Client: My target is a ketosteroid isomerase-like protein from Crossiella: MSETLTILDRFYAAELAYLSGATGFEPVAEFLDPEIVLHQAEGLPYGGQWRGPDGLARFMAEMARTWASFEILAQETLVDGDRVSVLSQVRARGRATGTELEFPILQLIRLRNGRLAEVRPFYWDTAAVAAACTGADR

The starting binder is a nanobody: QVQLQESGGGLVQPGGSLRLSCAASGSNIGFYAIGWYRQPPGKQREWVATILPDGSTSYADSVKGRFAISRDNAKNTVYLQMNDLKPEDTAVYYCNAVQYFTESWGQGTQVTVSS

The two are predicted to dock like this:
């Protein structure tokens, strides 16, 4: 297993420990470059750029406000040095609408000095996902 | 959403052992943090043990050295091996699965430790 895959596995474990209430955010932040940027799909309620570990913490709060559930069903990961692509199959339900849908997300991730430095998710159908988040009125 | 069903509870004498199972359906538990919780009679639900996707485990002080959590991804099932059981381990045991903003609970299985 590559060193990059090991780092990502540990990051995801830290993230889930945080989300389950077992830890605070500090263990997650240790995997993040201080200048990390998340480039989230602009059409979503949590779209735009989220910067630094504090920015990512705020982003996670917005996702929790947006989705009543958000489940990874399957993942396929490709690694080339410090660059990673992760294709995830997701099932999620919007809080505002109650709408449940399944969709893929492709994430490009770059590491720097063993920490996540840049994350760019691409949603297969951002229009459908946005409708599930905010209602049919758009 | 993942659905969870506990089994393996029952009546056991002090010093005995039980193995609880938490069978999951509707999703792959390999992507979840899976925990065991218990609710003793007349008390609030309390955390017992957690297993994370990377296989790391953690335990409440009251059960360290006696309980072991494990996972079989091929069977989509998490286990809690409980050894050296004591009357204070009597409780309804629940499993719980967390992924991002999703939290699911089983219905619980009764464990009673009594002579």
């Amino acid at each position: 297993m590559s060193e990059t895959l090991t780092i990502l596995d540990r990051f995801y474990a830290a993230e889930l420990a945080y989300l389950s209430g077992a830890t605070g955010f500090e263990p997650v932040a240790e995997f993040l470059d201080p200048e990390i940027v998340l480039h989230q799909a602009e059409g979503l309620p949590y779209g735009g750029q989220w910067r630094g570990p504090d920015g990512l913490a705020r982003f996670m709060a917005e996702m929790a406000r947006t989705w009543a559930s958000f489940e990874i069903l399957a993942q396929e990961t490709l690694v080339d040095g410090d660059r990673v692509s992760v294709l995830s199959q997701v099932r999620a339900r919007g809080r505002a609408t109650g709408t449940e849908l399944e969709f893929p997300i492709l994430q490009l991730i770059r590491l720097r000095n063993g920490r996540l430095a840049e994350v760019r998710p691409f949603y297969w159908d951002t229009a459908a996902v946005a409708a599930a988040c905010t209602g049919a009125d758009r | 959403q993942v659905q969870l069903q506990e089994s393996g509870g029952g009546l056991v004498q002090p010093g005995g052992s039980l193995r609880l199972s938490c069978a999951a359906s509707g999703s792959n538990i390999g992507f979840y943090a899976i925990g065991w919780y218990r609710q003793p009679p007349g008390k609030q639900r309390e955390w017992v043990a957690t297993i994370l996707p990377d296989g790391s485990t953690s335990y409440a002080d009251s059960v360290k050295g006696r309980f072991a959590i494990s996972r079989d991804n091929a069977k989509n099932t998490v286990y809690l091996q409980m050894n050296d059981l004591k009357p204070e381990d009597t409780a309804v045991y629940y499993c719980n699965a967390v992924q991002y903003f999703t939290e699911s609970w089983g219905q619980g299985t009764q464990v009673t430790v009594s002579s």

Where do they meet?

Consultant: Numbering sequentially along each chain, the binder's CDR3 loop, from Val98 to Thr102, lies against the target strand around Phe70 and the helices bearing Leu19 and Met63. CDR1 meets that strand farther along, and CDR2 covers the target's Ala13, Leu16 and Ala17. Every structure and effect described here comes from prediction, not measurement.

Client: Each step builds on the best design so far, the parent. What do N28D, Q99N and F101Y together do to predicted affinity?

Consultant: They lower it sharply. In the parent, Asn28 grazes target Leu73, Gln99 hydrogen-bonds to the backbone of target Ile72, and Phe101 rests against target Met63, Ala64 and Phe70. The variant cannot be placed reliably, so no single swap takes the blame.

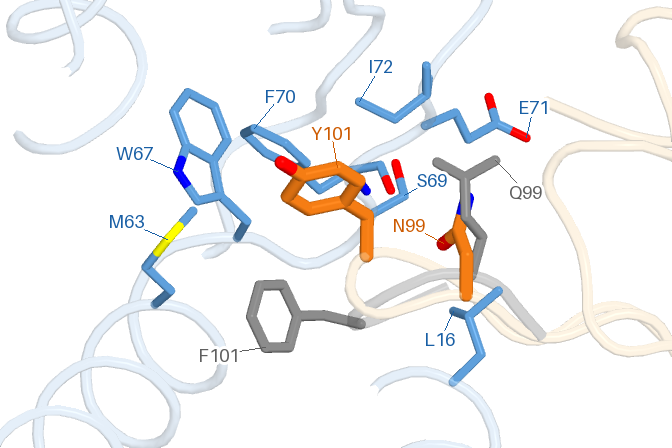
F101Y and Q99N overlaid on the parent's pose near target Met63, Phe70 and Ile72, with old side chains gray, new ones orange and target residues blue. The close-ups each come from a single predicted structure, whose polar contacts are dashed; the text goes by what most predictions agree on, which may be fewer bonds.

Client: Say we make only F101Y. Gain, loss, or no real change in predicted binding?

Consultant: No real change, so the parent stays. The ring keeps its neighbors, and tyrosine adds a hydrogen bond to the backbone of target Met60. That bond may only repay the cost of taking a hydroxyl out of water.

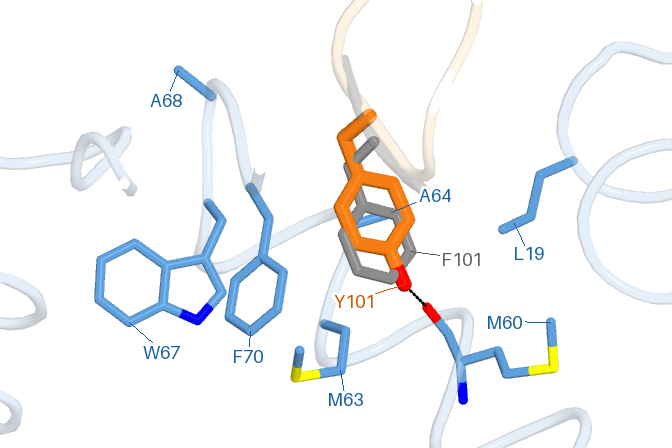
F101Y beside target Met60, Met63, Ala64 and Phe70.

Client: Suppose G26T, V98I and Y100L are present. Is a poorer binder expected?

Consultant: Yes, a poorer one. The parent's Gly26 backbone bonds to target Arg91, its Val98 touches target Ser20, and its Tyr100 lies among target Glu15, Leu19, Phe70 and Ile72. Losing that broad ring could matter, but the variant's position is uncertain and the swaps cannot be separated.

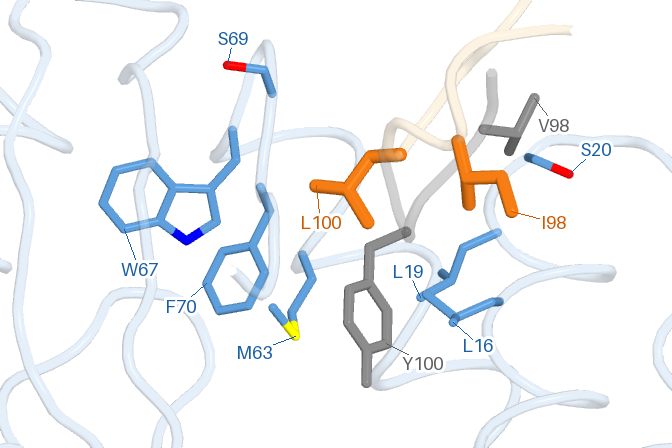
Y100L and V98I near target Leu16, Leu19, Ser20 and Phe70.

Client: What does V98A do to affinity?

Consultant: It lowers the predicted affinity, and no dependable pose emerges. Alanine lacks valine's branching methyl groups, so it may fall short of target Ser20 or give CDR3 less support.

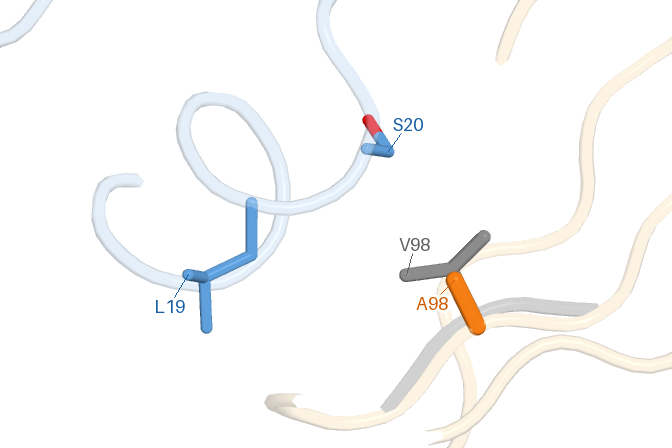
V98A beside target Leu19 and Ser20.

Client: Say we engineer in T102V. Gain, loss, or no real change?

Consultant: A predicted gain, and this becomes the parent. Binder Thr102 touches target Ser69 and Glu71 and bonds to the backbone of Phe70. Valine, similar in shape but without the hydroxyl, keeps only Ser69. Meanwhile, binder Ala33 and Gln99 gain contact with target Leu16, so a small resettling may outweigh the lost bond.

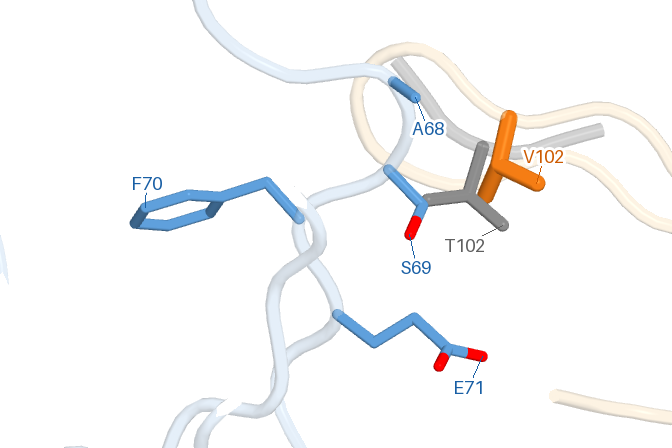
T102V against target Ser69, Phe70 and Glu71.

Client: Suppose we add D54M, Q99W and Y100V. Does the binder get poorer?

Consultant: Yes, far poorer by prediction, with no settled placement. The parent's Asp54 touches target Ala13, its Gln99 bonds to target Tyr12 and Ile72, and its Tyr100 bonds to target Glu15 and Phe70. Tryptophan may crowd the strand while valine leaves a hollow, though neither is tested alone.

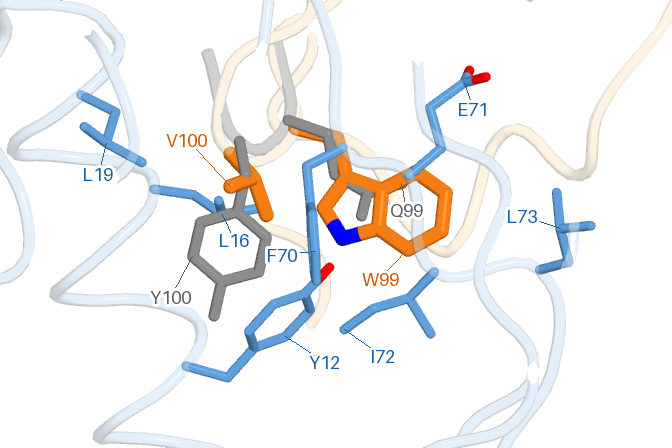
Q99W and Y100V overlaid on the parent's pose near target Tyr12, Phe70 and Ile72.

Client: What does F101Y do to affinity in this parent?

Consultant: It greatly lowers the computed affinity. Binder Phe101 still sits against target Met63, Ala64 and Phe70, but the tyrosine version has no trustworthy pose. The same swap is neutral beside Thr102, so the neighboring Val102 apparently changes how it is tolerated. The contacts do not show why.

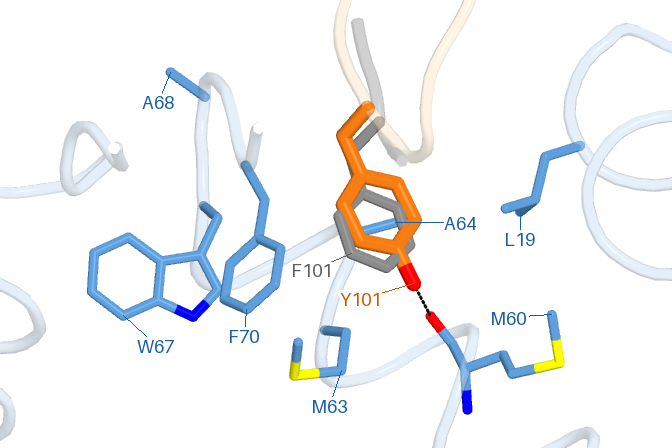
F101Y among target Met60, Met63, Ala64 and Phe70.

Client: Say we use F101T. Gain, loss, or little change?

Consultant: A large predicted loss, with the binder's position unresolved. Threonine is small and polar, and probably cannot cover the greasy patch of target Met63, Ala64 and Phe70 as a ring does.

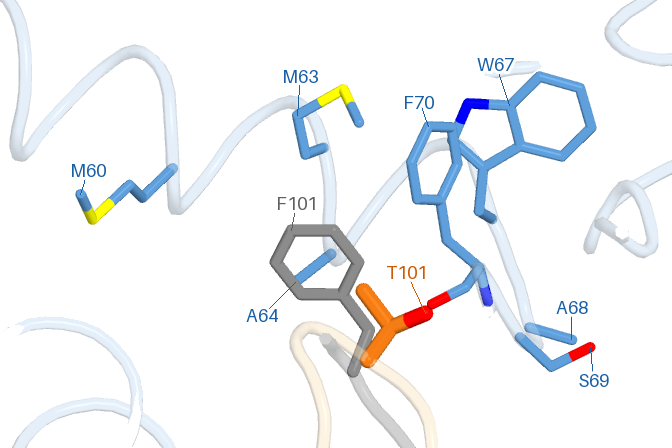
F101T facing target Met63, Ala64 and Phe70.

Client: Suppose F31R, Y32I and Y100E are present. Is the binder poorer?

Consultant: Yes, it is modelled as much poorer and finds no convincing fit. The parent's Phe31 lies along target Ile72 to Gln75, its Tyr32 bonds to target Glu71, and its Tyr100 to target Glu15. All these rings go at once, and a glutamate near Glu15 could add charge repulsion.

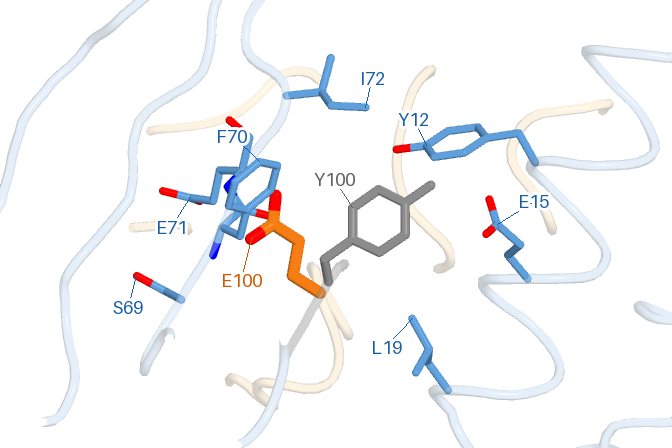
Y100E overlaid on the parent's pose near target Tyr12, Glu15 and Leu19.

Client: What do S58L, Q99N and F101Y do to affinity?

Consultant: They greatly raise the predicted affinity, and all three pass into the parent. Binder Ser58 has no steady contact, whereas Leu58 brushes target Ala17, Ala22 and Thr23. The shorter Asn99 keeps the bond to target Ile72's backbone but lets go of Tyr12 and Leu16. Tyr101 keeps the hydrophobic patch, reaches target Leu19 and pairs backbone to backbone with Phe70.

Elsewhere, binder Tyr37 bonds to target Ser20's backbone, binder Trp47 meets target Ala22, and binder Tyr100 meets target Leu16. The binder's Gly26 releases target Arg91, and its Phe31 and Pro53 release target Tyr12. This suggests a shift that brings the framework into play. Q99N and F101Y also appear in the first step, with the opposite outcome, so the credit belongs to the combination in this parent.

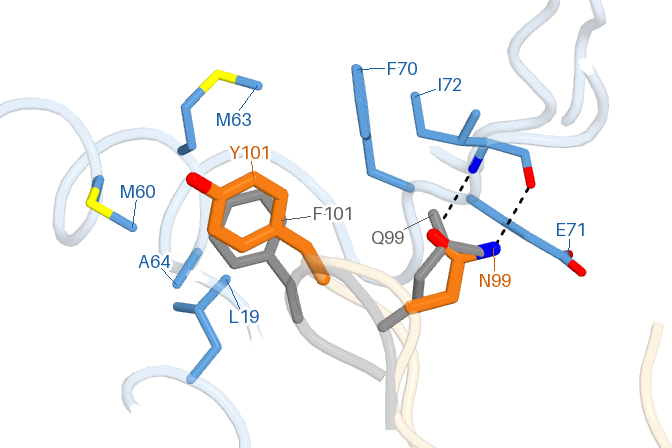
F101Y and Q99N against target Leu19, Met63, Phe70 and Ile72.

Client: Say we introduce P53D. Gain, loss, or no real change?

Consultant: A large computed loss, without a reliable pose. Binder Pro53 nestles against target Ala13 and Leu16. Aspartate would put a charge on that nonpolar surface and may also loosen CDR2.

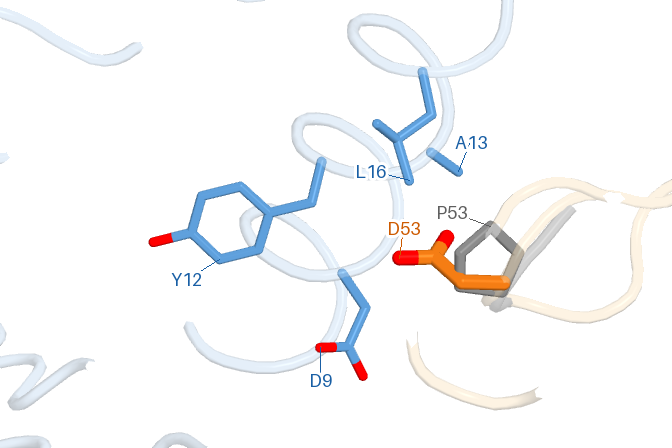
P53D overlaid on the parent's pose near target Asp9, Ala13 and Leu16.

Client: Suppose V98F, N99H and Y101F go in. Is binding expected to be poorer?

Consultant: Yes, far poorer in the prediction, although much of the interface survives. Binder Phe98 adds target Leu16 to valine's Leu19 and Ser20, His99 keeps asparagine's contacts, and Tyr100 gains packing against target Phe70. However, binder Phe101 loses the backbone pairing with Phe70, while Ala33 leaves target Leu16 and Val102 leaves target Glu71. Extra bulk may nudge CDR3 out of line, but no swap is isolated.

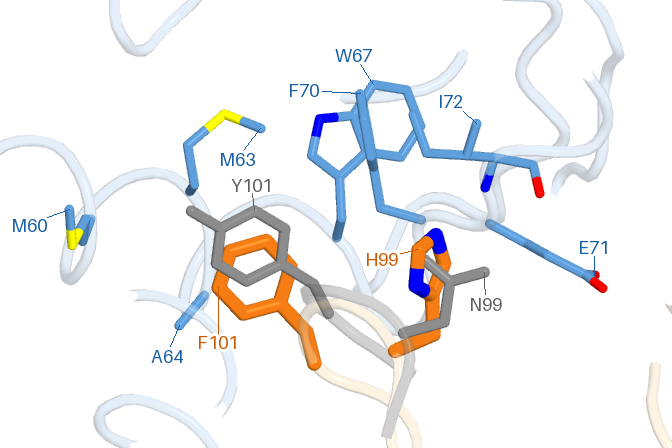
Y101F and N99H near target Met63, Phe70, Glu71 and Ile72.

Client: What does V102T do to affinity?

Consultant: It raises the modelled affinity, and this is the new parent. Threonine keeps valine's contacts with target Ser69 and Glu71 and restores the bond to Phe70's backbone. Binder Ser27 loses a bond to target Glu71, Tyr32 loses its packing there, and Asn99 loses its packing against target Ile72. Since the opposite swap helps earlier, the hydroxyl's worth seems to depend on how the surrounding loop sits.

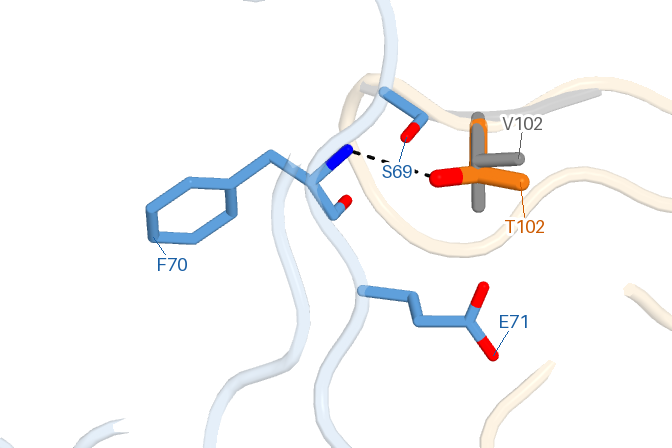
V102T beside target Ser69, Phe70 and Glu71.

Client: Say we combine F31P, Y101R and T102L. Gain, loss, or no real change?

Consultant: A large predicted loss, and no clear placement. Proline removes the ring lying along target Ile72 to Ala74, arginine brings charge to the patch around target Met63, and leucine has no hydroxyl to offer target Phe70's backbone. Any of these could contribute.

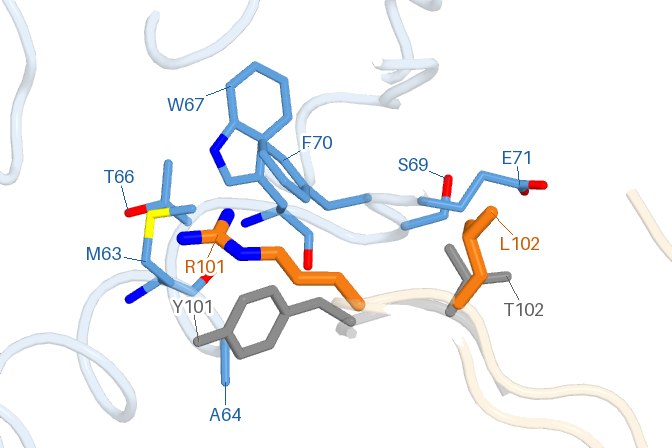
Y101R and T102L overlaid on the parent's pose near target Met63, Ser69 and Phe70.

Client: Suppose L58F is present. Does that make a poorer binder?

Consultant: Yes, a far poorer one by prediction. Binder Leu58 only skims the target, while Phe58 presses on target Thr23. Binder Thr50 replaces Trp47 against target Ala22, and Thr102 loses target Glu71. New bonds from binder Ser27 to target Glu71 and from binder Tyr101 to target Met60 do not compensate. The larger ring may tilt the framework unfavorably.

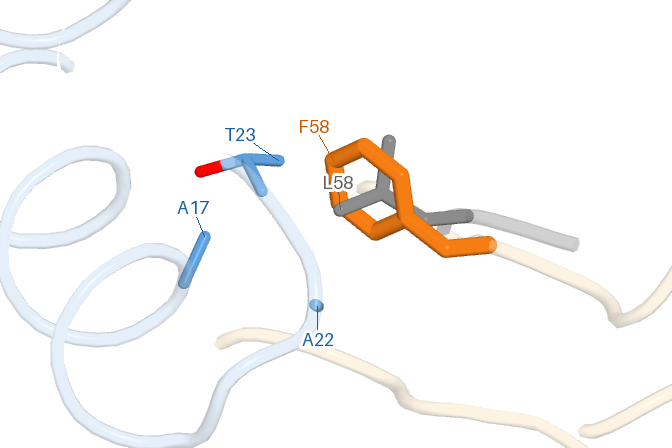
L58F near target Ala17, Ala22 and Thr23.

Client: What does S27D do to affinity?

Consultant: It lowers the predicted affinity steeply and leaves the pose in doubt. Binder Ser27 sits just within reach of target Glu71 and Arg91. Repulsion from the glutamate plausibly outweighs any attraction to the arginine.

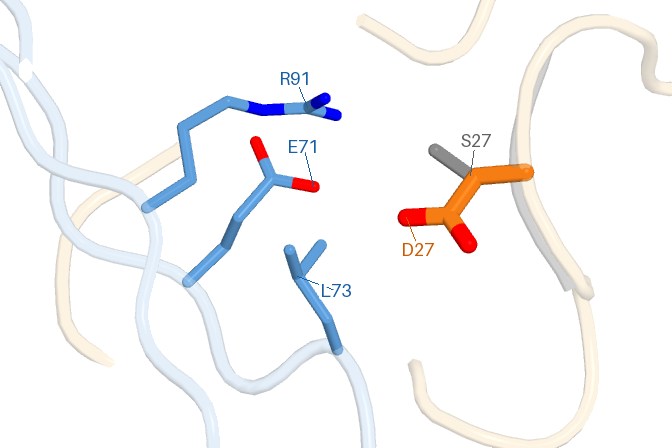
S27D overlaid on the parent's pose near target Glu71, Leu73 and Arg91.

Client: Which design comes out best overall?

Consultant: The one carrying S58L, Q99N and F101Y, with its original Thr102 restored. It has a confidently modelled interface and is predicted to bind far better than the start. Its sequence is: QVQLQESGGGLVQPGGSLRLSCAASGSNIGFYAIGWYRQPPGKQREWVATILPDGSTLYADSVKGRFAISRDNAKNTVYLQMNDLKPEDTAVYYCNAVNYYTESWGQGTQVTVSS

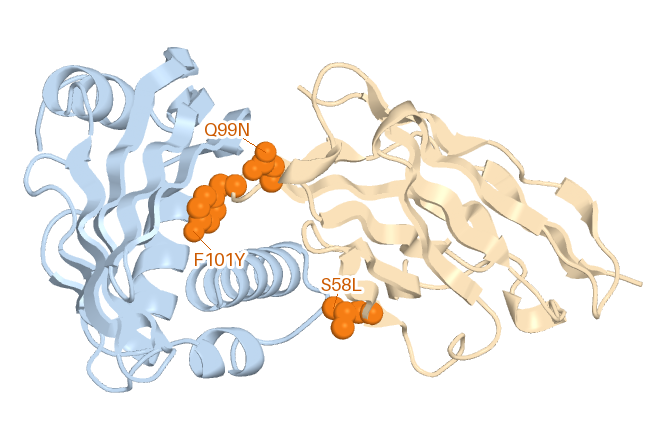
The whole final complex, with the target pale blue, the binder pale orange and side chains that differ from the start as orange spheres.

Client: So what does this target want from a binder?

Consultant: The predictions favor a CDR3 that hydrogen-bonds to the target's backbone at Phe70 and Ile72 while covering the neighboring helices. On the binder, that means a compact, branched Val98, a small amide at 99, Tyr100 reaching target Glu15 and Leu19, and an aromatic ring at 101 over target Met63, Ala64 and Phe70. Tyr101 and Thr102 do best alongside Leu58 and Asn99, but both preferences change with context.

Around that core, the favored design keeps its Phe31 and Tyr32 on the target strand, its Leu52, Pro53 and Asp54 on the helix around target Ala13, and its framework Tyr37 and Trp47 at target Ser20 and Ala22. The predictions argue against aspartate at binder positions 27 or 53, phenylalanine at 58, and shrinking 98 or 101. Replacing the binder's Phe31 or Tyr100 also looks risky, though that evidence comes only from combined swaps.